# A nanobody against an Agrobacterium DUF7352 protein

The starting design was a 126-residue nanobody with no reliably predicted way of sitting on its target, a DUF7352 domain-containing protein from Agrobacterium. Nothing was measured in the lab: structures and outcomes alike were computed.

Target sequence, possibly a single domain: MAIAVHKQSIDLNKDVQSDSTVTLKLPPWSEILAIAEQEVGSGRLAVWYRCNPGLPSDCDRTIHVVGIGHPCPPKVKARYISTILLHGGSLVLHFFEEAA

Starting nanobody: EVQLLESGGGLVQAGDSLRLSCAASGRTFIISRIGWFRQAPGKEREFVAAIEAFGSSTYYADSVKGRFTISRDNAKNTVYLQMNSLKPEDTAIYYCAAETRQTESTTMKPSEVDYWGQGTQVTVSS

The two are predicted to dock like this:
């Protein structure tokens, strides 16, 4: 099967848990490529990933959403993905994927 | 625009508990912090408690620490202040406050608040 780039959405206002995480369901062995805001000011983000589209999206992947000055997962437990600037730069969020 | 509506204030006796609610309405967008201030007659508005955008951290004024608990229900876009072991000196108008800018401070300052609620009265009798 061919490897493809697919997209899922995160709504920062609805999908982020109280522990500042988002769980995505992706196909096995997917590689998260980037996270970015699709429309300025919407709070909706796109998550792009490389995957085998013939496999079911049933693997849980945990992403930490980290603001400036807030606790960050240790480097050995998480891998950096992206940084996003919102509200014209006054709100900065960093995204890390929790290691398996 | 964000509108903040407080509820749950009232008259109680010392030692009682009370829970305040702050419901945010209007277009939803990411707010860095939501918190509570209070103002007694003749005094300046003082910080009480705050919770970060996703509930990751909470902060309290020393005078309420251990007695008050702030929490957040993201699905309802509502912040709660559980006030236990109330004292007469807790008597004040309680204001919900929202801040959209990130700061490194562990408290909110009135000058950094972007949105205020109308306030709800809490009166604690001896």
């Amino acid at each position: 099967m061919a490897i493809a780039v697919h997209k899922q959405s995160i709504d920062l206002n609805k999908d982020v848990q109280s522990d500042s995480t988002v769980t995505l369901k992706l196909p096995p062995w997917s590689e998260i490529l980037a996270i970015a805001e699709q429309e300025v000011g919407s709070g909706r983000l796109a998550v792009w990933y490389r995957c085998n589209p013939g496999l079911p999206s049933d693997c849980d992947r945990t992403i930490h959403v980290v603001g400036i000055g807030h606790p960050c997962p240790p480097k050995v437990k998480a891998r950096y993905i992206s940084t996003i600037l919102l509200h014209g730069g006054s709100l900065v969020l960093h995204f890390f994927e929790e290691a398996a | 625009e964000v509108q903040l509506l407080e509820s749950g204030g009232g008259l109680v006796q010392a030692g009682d508990s009370l829970r305040l609610s702050c419901a945010a309405s209007g277009r939803t967008f990411i707010i860095s912090r939501i918190g509570w201030f209070r103002q007694a007659p003749g005094k300046e508005r003082e910080f009480v408690a705050a919770i970060e955008a996703f509930g990751s951290s909470t902060y309290y004024a020393d005078s309420v620490k251990g007695r008050f608990t702030i929490s957040r229900d993201n699905a309802k876009n509502t912040v709660y202040l559980q006030m236990n072991s109330l004292k007469p000196e807790d008597t004040a108008i309680y204001y919900c406050a929202a801040e959209t800018r990130q700061t490194e401070s562990t408290t909110m300052k009135p000058s950094e608040v972007d949105y205020w609620g109308q306030g709800t009265q809490v009166t604690v009798s001896s």

Residues are numbered sequentially along each chain, without an antibody numbering scheme. Every swap was made in the nanobody, and each candidate was built on and compared with the current lead.

## CDR3 and CDR1

E104Y, in CDR3, was predicted to make the nanobody a weaker binder. It replaced a negative charge with an aromatic ring, but neither version settled into a dependable position on the target, so no contact explained the difference.

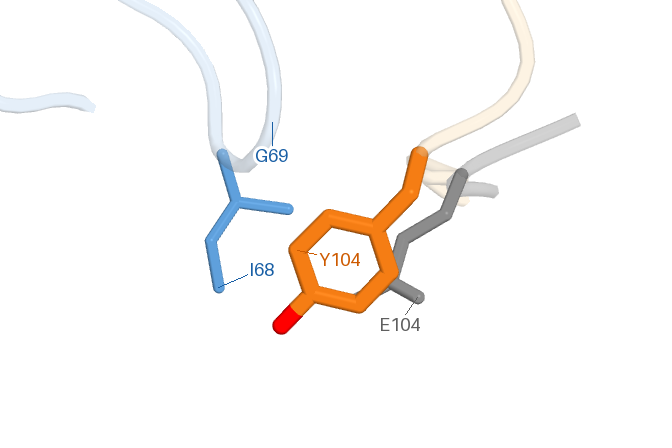
E104Y near target I68 and G69, with the old side chain gray, the new one orange and target residues blue. Dashes in these pictures mark polar contacts in a single prediction; the description keeps to bonds found in a majority of the models.

For T28R+F29L+Q102D, the computed call was better, and a defined pose emerged. In CDR1, R28 grazed target G41 and S42, while L29 lay against target H87. In CDR3, D102 rested on target I68 and L91, made a main-chain hydrogen bond with S90, and reached the backbone of V92 with its side chain. A short carboxylate suits an exposed backbone NH, although no swap could be credited alone. This candidate became the lead.

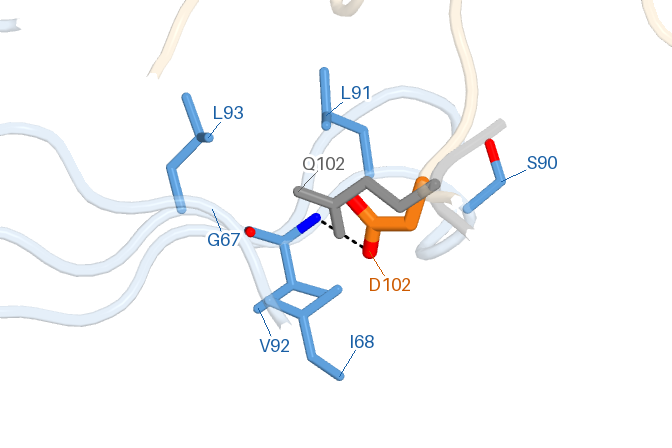
Q102D with target G67, I68, S90, L91, V92 and L93.

## CDR2 and the neighboring loops

Predicted binding after G55A, in CDR2, was better than that of the current lead. The glycine backbone had hydrogen-bonded to target S20. Alanine instead leaned on target H70, and the backbone of nanobody F54 took up the bond to S20. Meanwhile, the backbones of nanobody L29 and I31 gained bonds to target N13. The added methyl group may have both filled a gap and steadied the loop. G55A was carried forward.

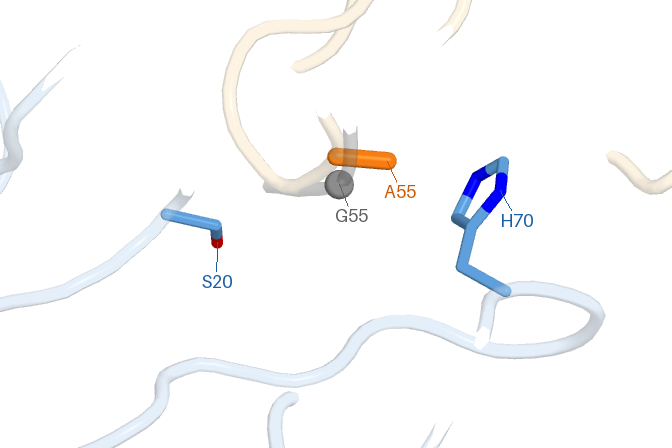
G55A with target S20 and H70.

The R101P variant was expected to lose much of its affinity. R101, in CDR3, had lain against target S90, and with proline there the nanobody could no longer be placed reliably. Proline restricts the main chain, and plausibly distorted it just where neighboring D102 paired with the target's strand.

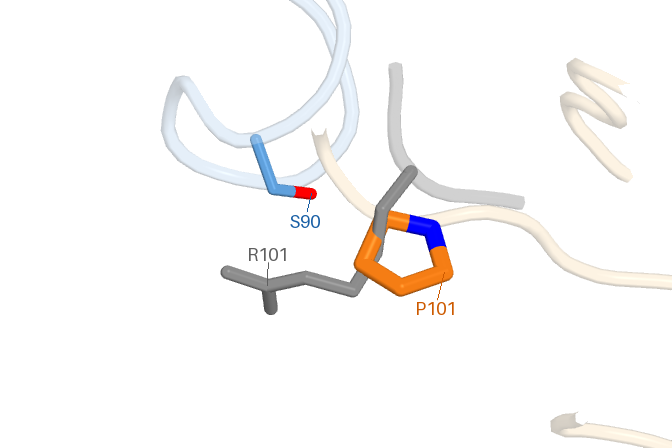
R101P near target S90, with the variant superimposed on the earlier design's pose.

R27N, in CDR1, made the nanobody a far weaker binder in the prediction. The arginine had made no lasting contact with the target, yet this shorter, neutral side chain left the complex without a clear arrangement. The contacts did not account for that.

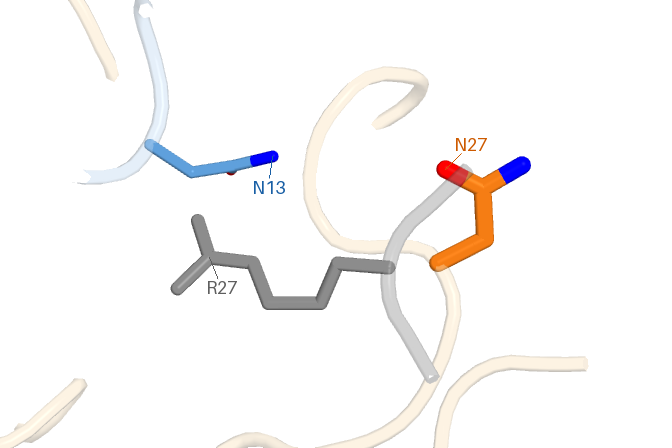
R27N near target N13.

For R27Y, the computed call was far worse, again with no settled pose. Since a small amide and a large ring fared alike, the arginine may have mattered indirectly, through its charge or the shape of CDR1.

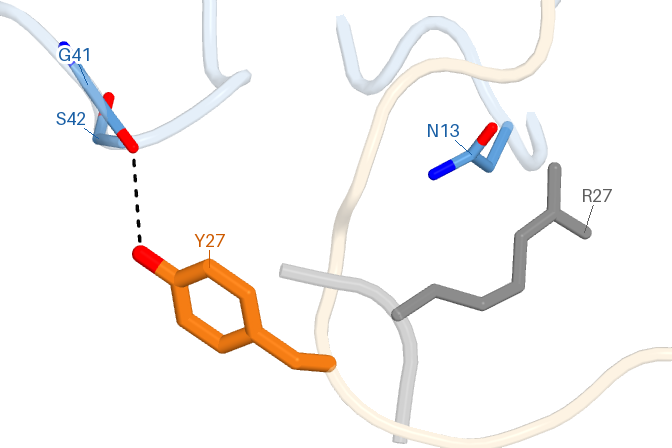
R27Y near target N13, G41 and S42.

Modelled binding after S56P, in CDR2, was far better than that of the current lead. Serine had only brushed target S18, whereas proline sat against target D19. Farther away, framework residue R72 gained a hydrogen bond to the backbone of target V16, and CDR3 residue T103 bonded to target H70 through both main chain and side chain. Proline probably fixed the CDR2 turn in a shape that helped the whole face seat. S56P joined the lead.

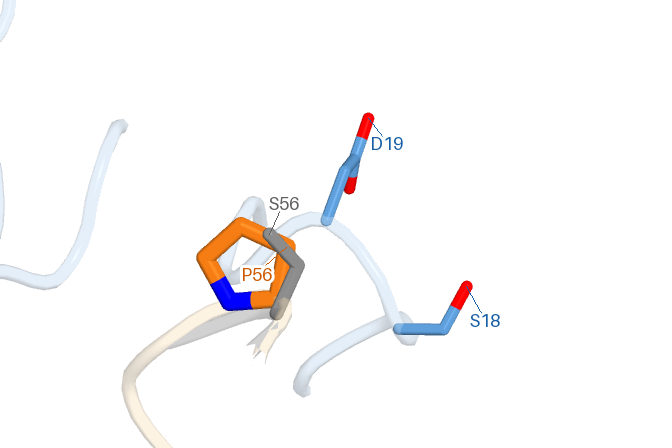
S56P with target S18 and D19.

## Contacts around the target's L12, H70 and H87

The F54Y+R101M+T103A variant was predicted to suffer a large drop in affinity. In the lead, CDR2 residue F54 nestled among target L12, V16, V65 and L93, R101 touched target S90, and T103 bonded to target H70. The swaps added a hydroxyl to the first, took the charge from the second and took the hydroxyl from the third. The pose became uncertain, and this candidate could not separate their effects.

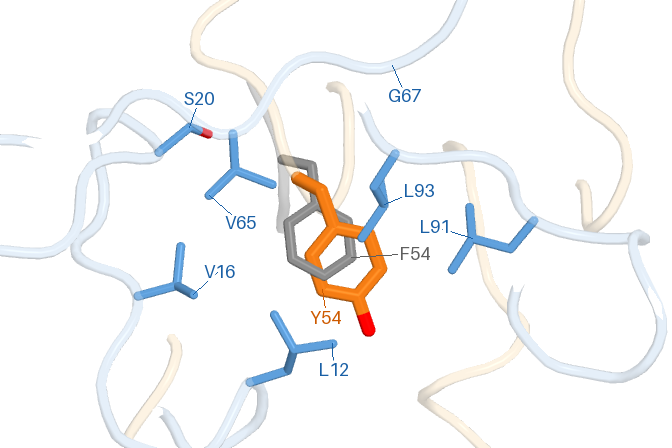
F54Y with target L12, V16, S20, V65, G67, L91 and L93.

I31H, in CDR1, was computed to weaken binding greatly, leaving no trustworthy pose. I31 had bonded to target N13 through its backbone, which histidine could in principle also do. The branched, nonpolar side chain may therefore have been needed to hold that backbone in place.

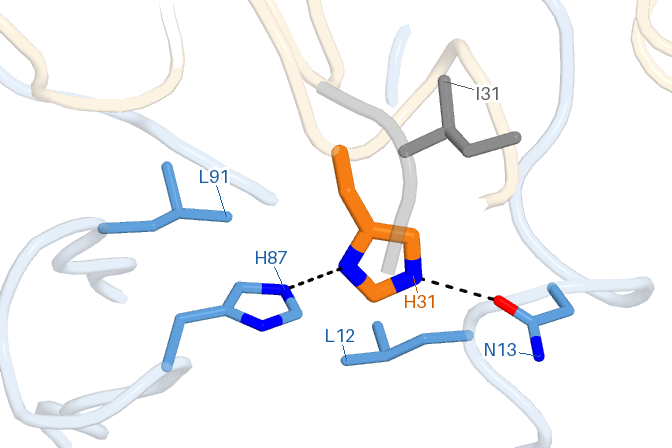
I31H near target L12, N13, H87 and L91.

For R28N+T100I+D102G, the predicted call was far worse, though the nanobody still docked. N28 only skimmed target G41, and I100 lay against target H87 without the backbone bond that T100 had made. G102 kept the main-chain pairing with target S90 but lost the contacts with L91 and V92. The backbone bonds from nanobody I31 and T103 also disappeared, as did the bond from R72. The interface seemed to have loosened broadly, with no single swap identifiable as the cause.

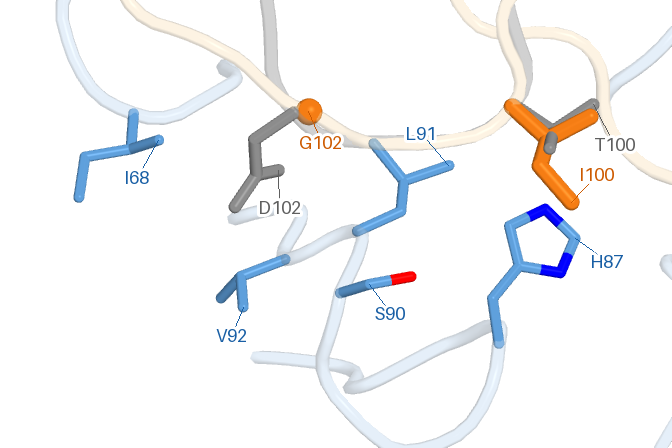
D102G and T100I with target I68, H87, S90, L91 and V92.

Computed binding after R28Y+L29Y+D102L was far worse than that of the current lead, and no clear placement remained. Two large rings entered CDR1, where R28 had grazed target G41 and S42 and L29 had engaged N13 and H87. Leucine at nanobody position 102 could not reproduce the side-chain bond to target V92. Crowding, the lost bond or both could have been responsible.

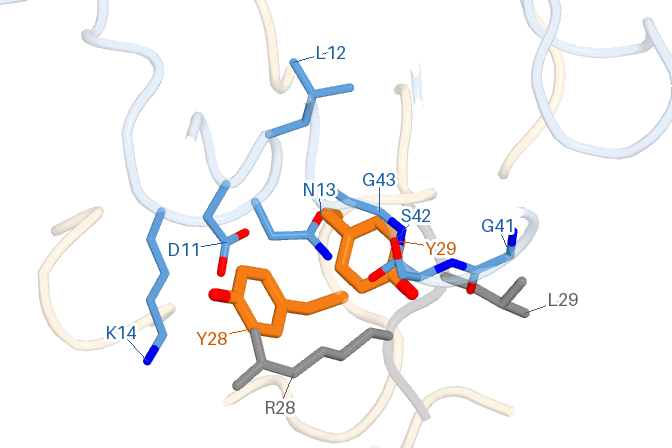
L29Y and R28Y near target D11, L12, N13, K14, G41, S42 and G43, with the variant superimposed on the earlier design's pose.

## Nanobody positions 53 and 54 and their surroundings

The A53W variant, altered in CDR2, was expected to lose a great deal of affinity. Alanine had made only glancing contact with target V16 and S20, while tryptophan hydrogen-bonded to the backbone of target N13. Nanobody I30, T100 and E104 gained contacts with target L86, H87 and G69, respectively. However, I31 and T103 lost their backbone bonds to target N13 and H70, and R72 let go of V16. The bulky ring probably shifted the nanobody into a poorer fit.

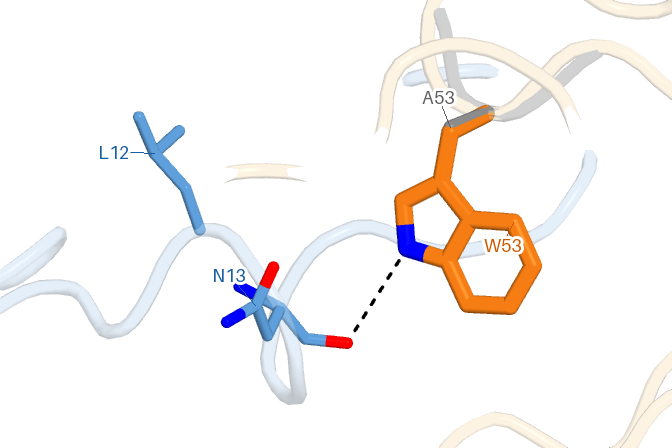
A53W with target L12 and N13.

L29I+I30M+F54Y made the nanobody far less potent in the prediction, and its position became indeterminate. In the lead, L29 engaged target N13 and H87, while I30 fitted against target L12, G43 and L91 and bonded to H87 through its backbone. These modest-looking swaps thus reshaped two CDR1 contact residues while making F54 more polar, and their effects could not be told apart.

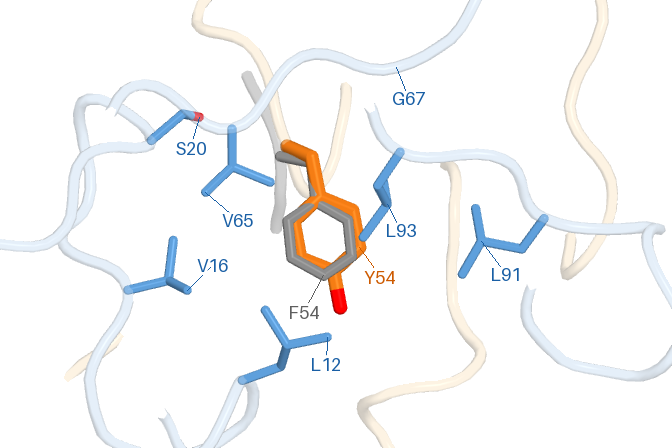
F54Y, from the triple swap, with target L12, V16, S20, V65, G67, L91 and L93.

For F54Y alone, the computed call was far worse. One added hydroxyl was enough to unsettle a pose in which phenylalanine had filled the pocket of target L12, V16, V65 and L93 and bonded to S20 through its backbone. That nonpolar pocket probably offered the hydroxyl no good partner. This swap could have sufficed to explain both earlier candidates containing it, though their other swaps were not thereby shown to be harmless.

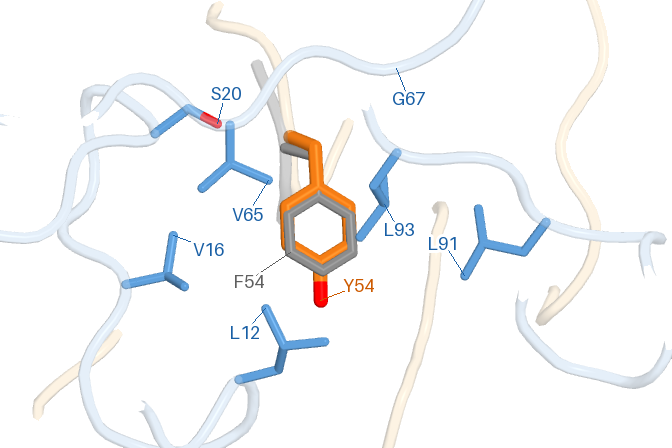
F54Y alone with target L12, V16, S20, V65, G67, L91 and L93.

Predicted binding after L29I+P56Y+R101Q was worse than that of the current lead. I29 kept the backbone bond to target N13 but lost contact with H87. Y56 still touched target D19, and Q101 still touched target S90. Nanobody R28 gained a salt bridge to target E39, while R72 lost its bond to V16. That bond had arrived with P56, so a more flexible turn may have contributed, but the swaps were not isolated.

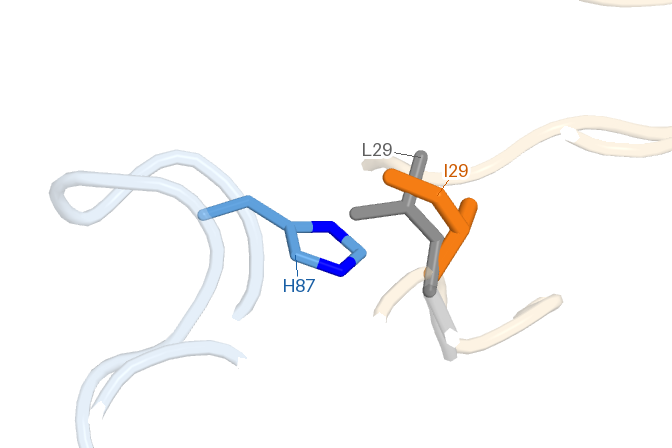
L29I near target H87.

The F54E variant was predicted to lose affinity heavily, and it had no dependable pose. Glutamate removed the ring from among target L12, V16, V65 and L93 and offered a charge instead. Together with tyrosine, it suggested that this pocket tolerated polar groups poorly.

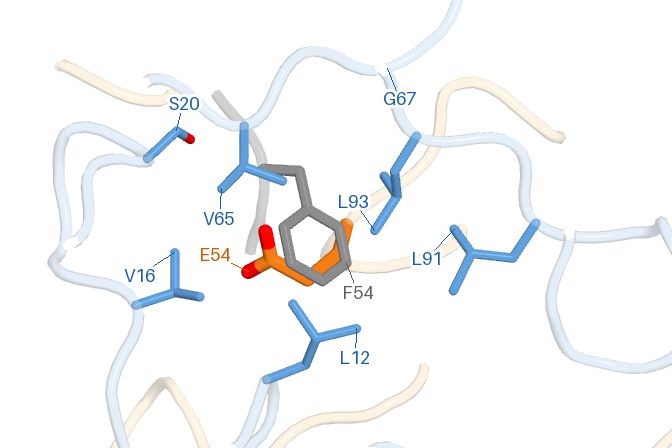
F54E with target L12, V16, S20, V65, G67, L91 and L93.

## The whole interface

The best design carried T28R+F29L+G55A+S56P+Q102D. Its predicted binding was far better than that of the start, although the modelled interface was only moderately certain.

Final nanobody: EVQLLESGGGLVQAGDSLRLSCAASGRRLIISRIGWFRQAPGKEREFVAAIEAFAPSTYYADSVKGRFTISRDNAKNTVYLQMNSLKPEDTAIYYCAAETRDTESTTMKPSEVDYWGQGTQVTVSS

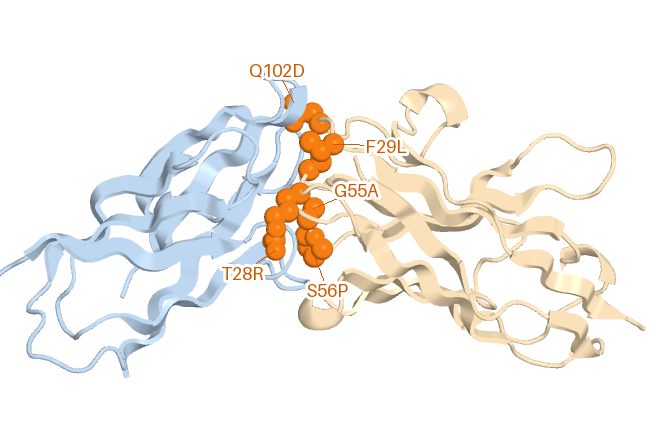
The final complex, with the target pale blue, the nanobody pale orange and the side chains that differ from the start as orange spheres.

In CDR2, the predictions favored phenylalanine at position 54, in the pocket of target L12, V16, V65 and L93. Around it they favored a small residue at 53, alanine at 55 against target H70, and proline at 56 against D19. Nanobody E52 also touched H70, and framework R72 and N74 bonded to the backbone of target V16.

In CDR1, the favored design used aliphatic L29, I30 and I31, with backbone bonds to target N13 and H87, and kept arginine at 27 despite its lack of steady contact. In CDR3, T100 bonded to target H87, R101 lay against S90, D102 gripped the S90 to V92 strand, and T103 bonded to H70. Support for the side chains at nanobody positions 29, 30, 100, 102 and 103 came only from combined swaps.

The predictions argued against a hydroxyl or charge at nanobody position 54, bulk at 53, histidine at 31, proline at 101, and asparagine or tyrosine at 27. Overall, they favored a snug nonpolar anchor, with loops shaped to preserve the surrounding backbone hydrogen bonds.